Q: What is the target, and where does the binder sit?

A: The target is TsaE from Rhodobacterales, a tRNA threonylcarbamoyladenosine biosynthesis protein. The site is a strand with neighbouring loops and helices.

Q: The target sequence is: MKFHAGPIALRSEDETAALARRLAGICVAGDTILLEGPIGAGKSALARAIIRARIGEGEDIPSPTYTLVQTYTDADVEIWHCDLYRLTQIDDLIELGLDQAFENAICLIEWPDRLGSLAPENALWLTMAAPKDANDTTHSLSAKGGRDWAKRLEGVFD

The starting minibinder, of 89 residues, is: MTPEERERDYRETLRGVRAKARFFLGMLERAQEYGPEARPAVKSVVFPVPFPDGTPVPFPILLSDDPEEGQKHIDRLRGEIAEINEKLR

Predicted complex (target, then binder):
Amino acid sequence: MKFHAGPIALRSEDETAALARRLAGICVAGDTILLEGPIGAGKSALARAIIRARIGEGEDIPSPTYTLVQTYTDADVEIWHCDLYRLTQIDDLIELGLDQAFENAICLIEWPDRLGSLAPENALWLTMAAPKDANDTTHSLSAKGGRDWAKRLEGVFD
Amino acid sequence: MTPEERERDYRETLRGVRAKARFFLGMLERAQEYGPEARPAVKSVVFPVPFPDGTPVPFPILLSDDPEEGQKHIDRLRGEIAEINEKLR
């Protein structure tokens, strides 16, 4: 009843972009994607590719490193790209309206363990891993989520 | 973390935030100079500014088509960069 996929291989930027386009195509306001994994796992690359797929493939989407939140608009749909690596207090996110963004925007969250119990129950969890050695550029990705994701994600992870 | 490691992490964070703030300042300045076609895709940014007591100071920067509002955000961002420069002295 719960959704699980992967691990799948992401062997190139083109494969990451293809997955990003499929994810972007099914996301709606109220969706949250949680991007879990170590530094170098490709979390930011995937999140930025999703944003580009929504707002324009030629758009300059800056890395969230050293920011907390960057927002974008696709027509009337807000997109929040959050990097919680440097978050010190969870209450700052509540003051910024992240709990409302979970209801009303597409949220792409890096370092989601910092959310604790604030993490939405309806979130899609993506677990990413860096290449195993310096000669390997392949990233891996696994996905899990609630029952509501299973139908929506048909064919997304192949 | 030792106090020395914490101080090093704080200063590295301030340098990173400063570099990123300068990047967004350049985007705002180009949008002001060249108008709506130069407007960046990013709508708003919130920075973490932790320190030494651990409290972040998020400062939302809204990118705007209104030149008067755009100038206010430019001025604020320049002020925040100047404050970071002072802390790094």

How do they meet?

A: Binder strand 1 pairs with the target strand running from L68 to T73. Binder helix 1 lies along the target loop from P62 to T67, and strand 2 reaches target T88 and L96. All structures and outcomes here are computed predictions, untested by experiment. Each mutant is built on and compared with the reference, the best design so far.

Q: What does A41->Y do, in the binder loop before strand 1?

A: It is expected to reduce affinity sharply. Binder A41 rests against target E59, and with tyrosine the binder cannot be placed reliably. The ring may be too large for this spot.

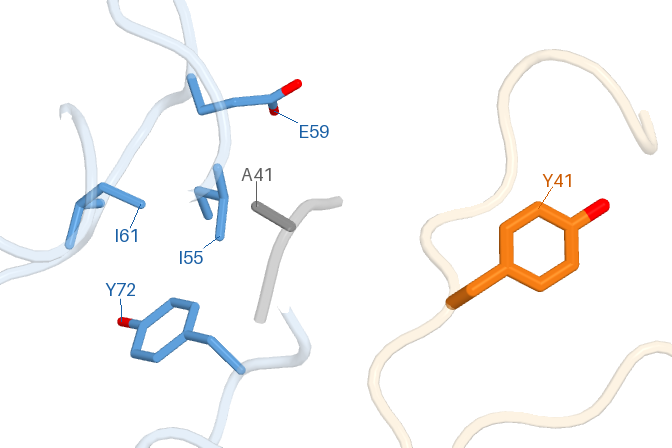
Binder A41->Y laid onto the reference pose, with the old side chain gray, the new one orange, and target I55, E59, I61 and Y72 blue. Each close-up shows one of several predicted models, with close polar atoms joined by dashes; the discussion ignores those that don't recur across predictions.

Q: And F47->L in strand 1, with G54->S in strand 2?

A: The modelled interaction gets much weaker. Binder F47 lies against target T67 and G54 grazes target T88, but neither new residue holds a steady contact. The pose shifts, and other binder residues lose packing with target T67 and L68. Serine may disturb a backbone shape that glycine allows, though this mutant cannot separate the replacements.

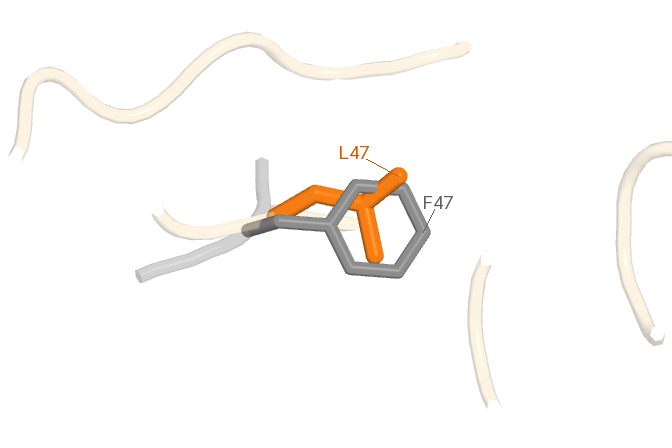
Binder F47->L, with the old binder laid onto the new pose and no target residue near enough to draw.

Q: What about V17->W in helix 1?

A: A large reduction in affinity is expected. Binder V17 sits against target Y66, whereas tryptophan only brushes it. The bulky indole probably cannot settle where the compact valine does.

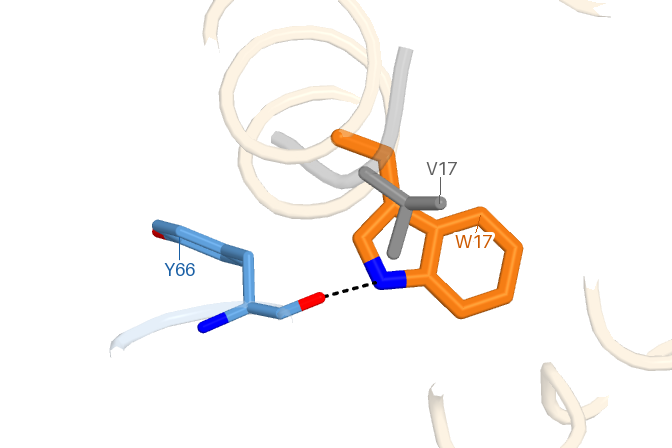
Binder V17->W beside target Y66.

Q: How do S44->E in strand 1 and L62->P in strand 2 fare?

A: They make the modelled interaction far weaker, leaving no dependable pose. Binder S44 hydrogen-bonds to target T71 through both backbone and side chain, while binder L62 has no lasting target contact. Proline lacks a backbone NH and could disrupt the binder's sheet, but either replacement may be responsible.

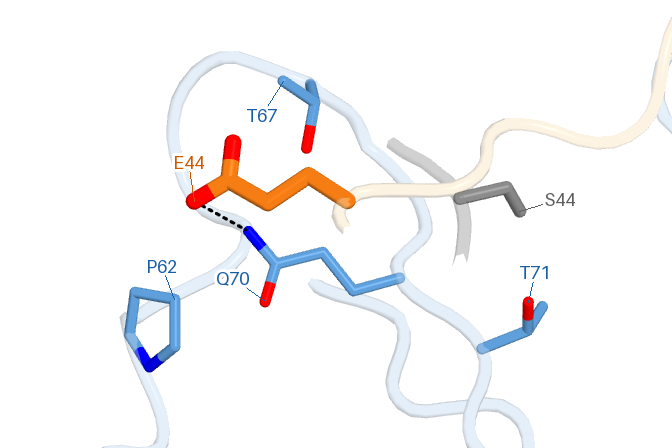
Binder S44->E with target P62, T67, Q70 and T71.

Q: What happens with F23->I in helix 1 and V46->T in strand 1?

A: Predicted affinity falls steeply, and the binder's placement becomes uncertain. In the reference, binder F23 meets target P62. Binder V46 pairs its backbone with target L68 and V69 and nestles against them and L96. Threonine would bring a hydroxyl into that hydrophobic patch, a plausible cost, although I23 may contribute.

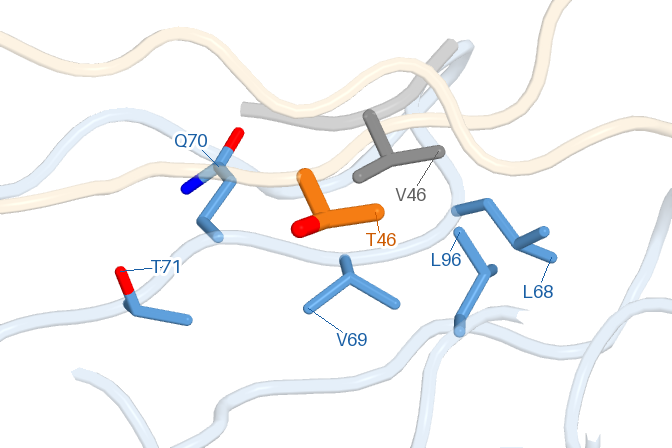
Binder V46->T laid onto the reference pose, with target L68, V69, Q70, T71 and L96.

Q: And F23->M alone?

A: This is expected to enhance affinity, and the mutant becomes the reference. Methionine keeps the contact with target P62, while binder P48 loses touch with target L68. A flexible hydrophobic chain may fit the proline ring better, but the contacts do not explain the gain.

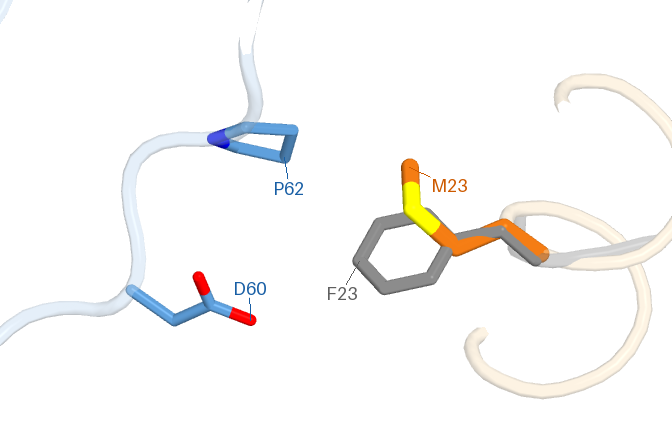
Binder F23->M near target D60 and P62.

Q: What does P48->N do in strand 1?

A: The modelled interaction gets weaker, so proline stays. Binder P48 fits against target Y66, T67 and R86; asparagine instead touches target L68 and hydrogen-bonds to the R86 backbone. Strand 2 gains some packing, but binder V46 loses its packing against target L68. The polar bond apparently cannot make up for the ring's broad fit.

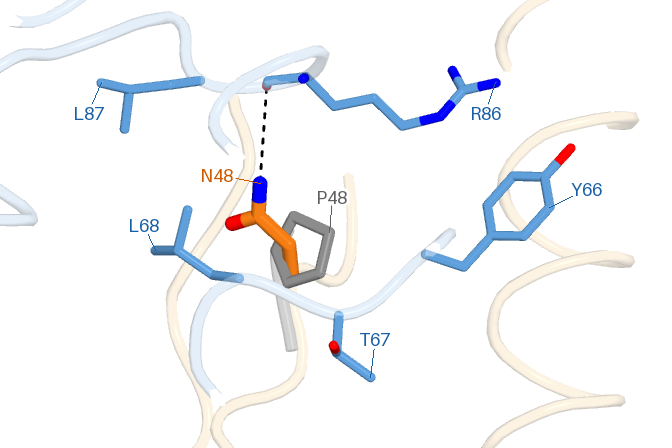
Binder P48->N among target Y66, T67, L68, R86 and L87.

Q: What about P56->V in strand 2, with E80->L in helix 2?

A: The modelled interaction gets stronger, and both replacements enter the reference. Binder P56 has no stable contact in the previous reference, whereas V56 leans on target T88 and hydrogen-bonds to it through the backbone, perhaps using the NH that proline lacks. Binder P48 regains target L68, and binder V45 loses target Q70. Binder L80 makes no steady contact, but an indirect contribution cannot be excluded.

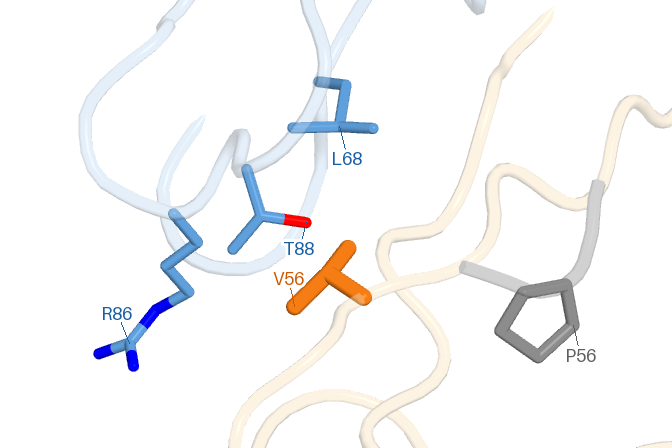
Binder P56->V, with the old binder laid onto the new pose, near target L68, R86 and T88.

Q: And T13->S in helix 1, with P58->N in strand 2?

A: Expected affinity is about the same, so the reference stands. Serine preserves the hydrogen bond to target R86. Binder N58 gives up proline's contacts with target L68 and L96 but hydrogen-bonds to D92. Binder V56 loses its bond to target T88 as other packing rearranges, so gains and losses may cancel.

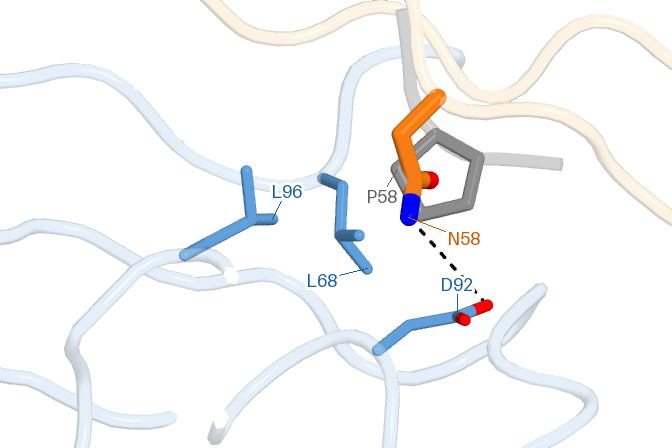
Binder P58->N with target L68, D92 and L96.

Q: How does K43->R in strand 1 fare?

A: The modelled interaction hardly changes, and lysine stays. Both long, positive residues pair with the backbone of target T71 and lie against Y72.

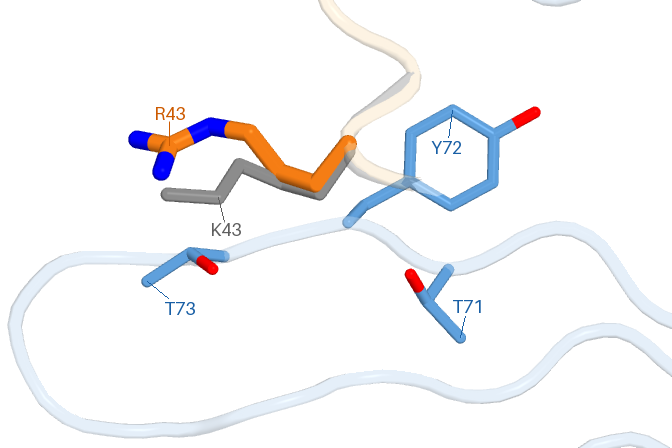
Binder K43->R alongside target T71, Y72 and T73.

Q: What about V42->F in the loop?

A: It leaves predicted affinity roughly level and is not kept. Binder V42 touches target P62 and Y72, while phenylalanine retains only Y72. New contacts from binder M27 to target P62 and binder V17 to target Y66 may compensate.

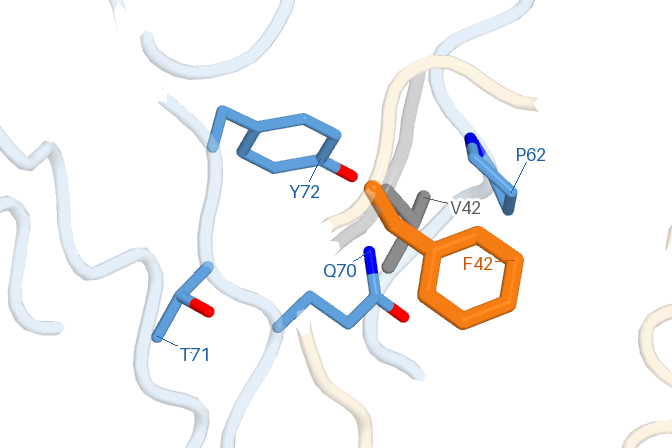
Binder V42->F near target P62, Q70, T71 and Y72.

Q: What happens when G16->M in helix 1 accompanies F47->L?

A: Little change in affinity is expected, and the reference remains. Binder M16 reaches target Y66, which glycine only skims, while binder L47 loosens the contact with target T67. Leucine is thus tolerated here, suggesting that the earlier loss involves G54->S or the different background.

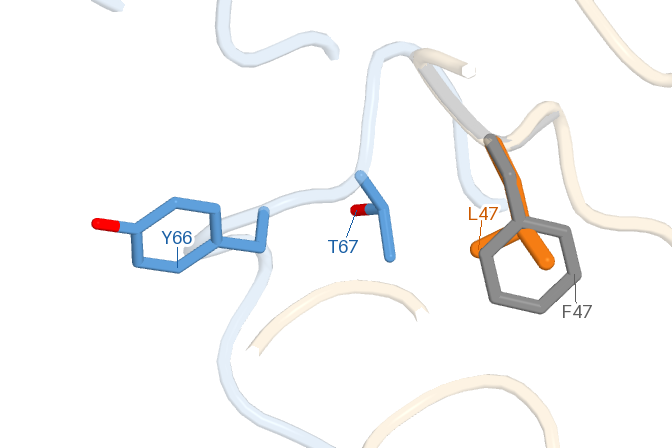
Binder F47->L beside target Y66 and T67.

Q: And K20->S in helix 1, with K43->L?

A: The modelled interaction is about as strong as before, and neither is adopted. Serine loses lysine's hydrogen bonds to the backbone of target S63 and T65. Binder L43 keeps the strand pairing and spreads across target T71, Y72 and T73, while binder T13 and V17 gain target Y66. That packing may offset the lost bonds.

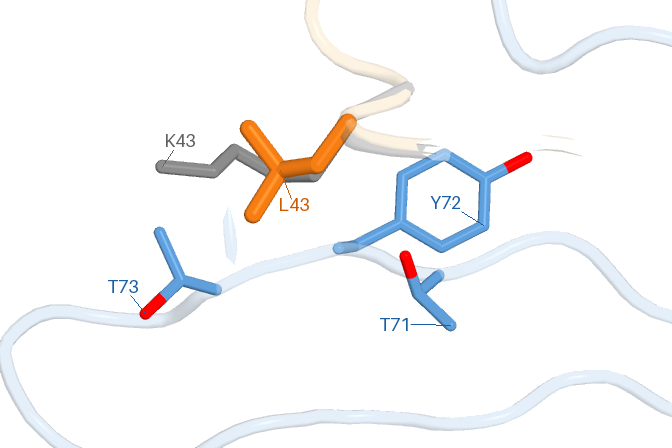
Binder K43->L with target T71, Y72 and T73.

Q: What does S44->R do?

A: Predicted affinity holds about steady, so serine stays. Arginine keeps the backbone bonds to target T71 and trades the side-chain bond for packing against target T71 and W80. The serine hydroxyl therefore seems replaceable.

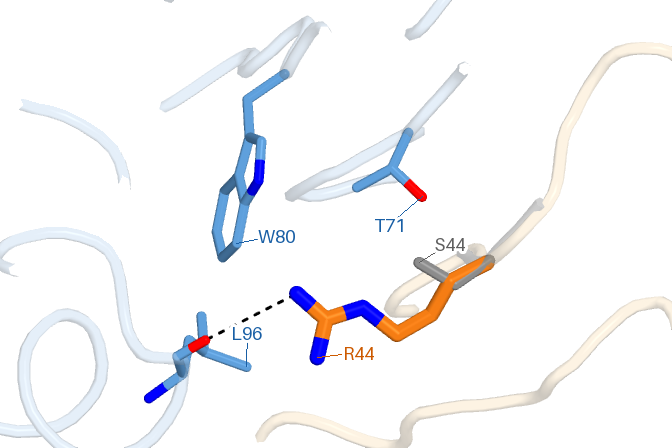
Binder S44->R near target T71, W80 and L96.

Q: How about M23->E with F47->L?

A: No clear shift in affinity is expected, and the reference is unchanged. Binder E23 only grazes target P62, and binder L47 makes glancing contact with target Y66, T67 and L68. Binder K20 loses its bond to target T65, but helix 1 gains packing against target R86, Y66 and T67, possibly making up the difference.

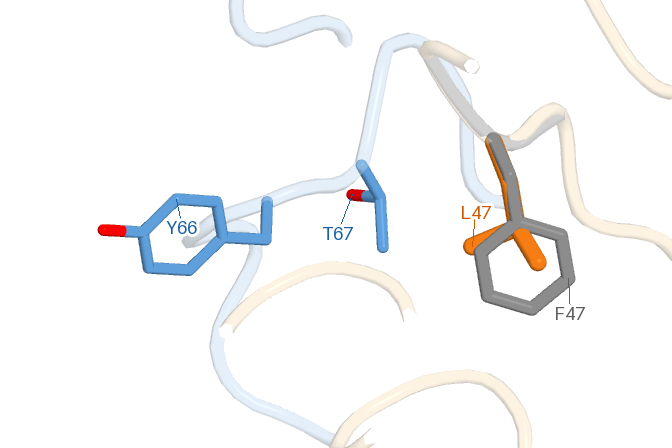
Binder F47->L with target Y66 and T67.

Q: And K43->Q with P58->N?

A: The modelled interaction stays much the same, so neither carries forward. Glutamine maintains the pairing with target T71 and lies against T71 and Y72. Binder N58 again swaps hydrophobic packing for a hydrogen bond to target D92, and binder V56 again loses its bond to target T88.

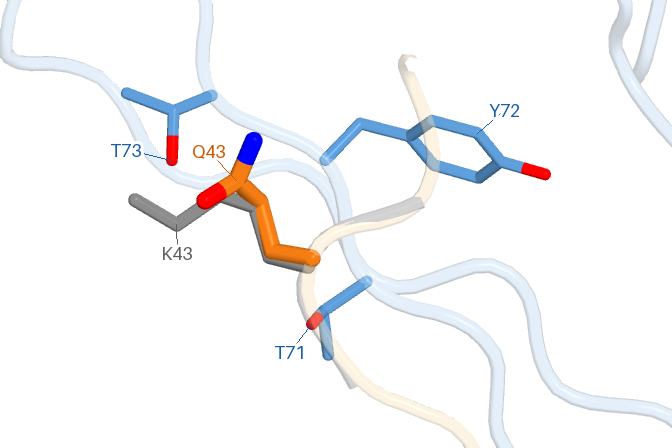
Binder K43->Q beside target T71, Y72 and T73.

Q: Which design comes out best?

A: The one carrying F23->M, P56->V and E80->L, which together are expected to enhance affinity greatly over the start. Its interface is confidently predicted, and its sequence is: MTPEERERDYRETLRGVRAKARMFLGMLERAQEYGPEARPAVKSVVFPVPFPDGTVVPFPILLSDDPEEGQKHIDRLRGLIAEINEKLR

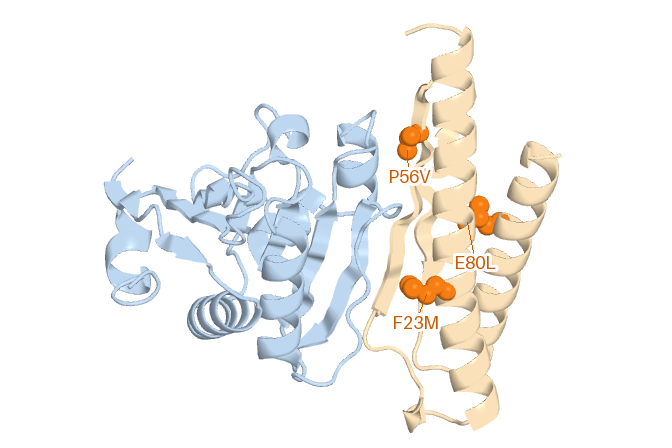
The final complex, with the target pale blue, the binder pale orange and side chains that differ from the start as orange spheres.

Q: What does this target want from a binder?

A: The predictions favor a binder strand, positions 43 to 48, paired with target L68 to T71. Hydrophobic V46 covers target L68, V69 and L96, and binder P48 fits between target Y66 and R86. On the flanks, they favor methionine at 23 against target P62 and valine at 56 against target T88, though valine is seen only together with binder L80.

There is latitude elsewhere in the binder. Position 43 accepts K, R, L or Q and 44 accepts S or R, all preserving the backbone pairing. Position 42 takes V or F, 13 takes a small hydroxyl side chain for target R86, and 58 takes proline or an asparagine bonded to target D92.

The predictions disfavor large aromatics at 17 and 41 and asparagine at 48. G54->S, S44->E, L62->P, F23->I and V46->T also warrant caution, although each appears only in a double mutant.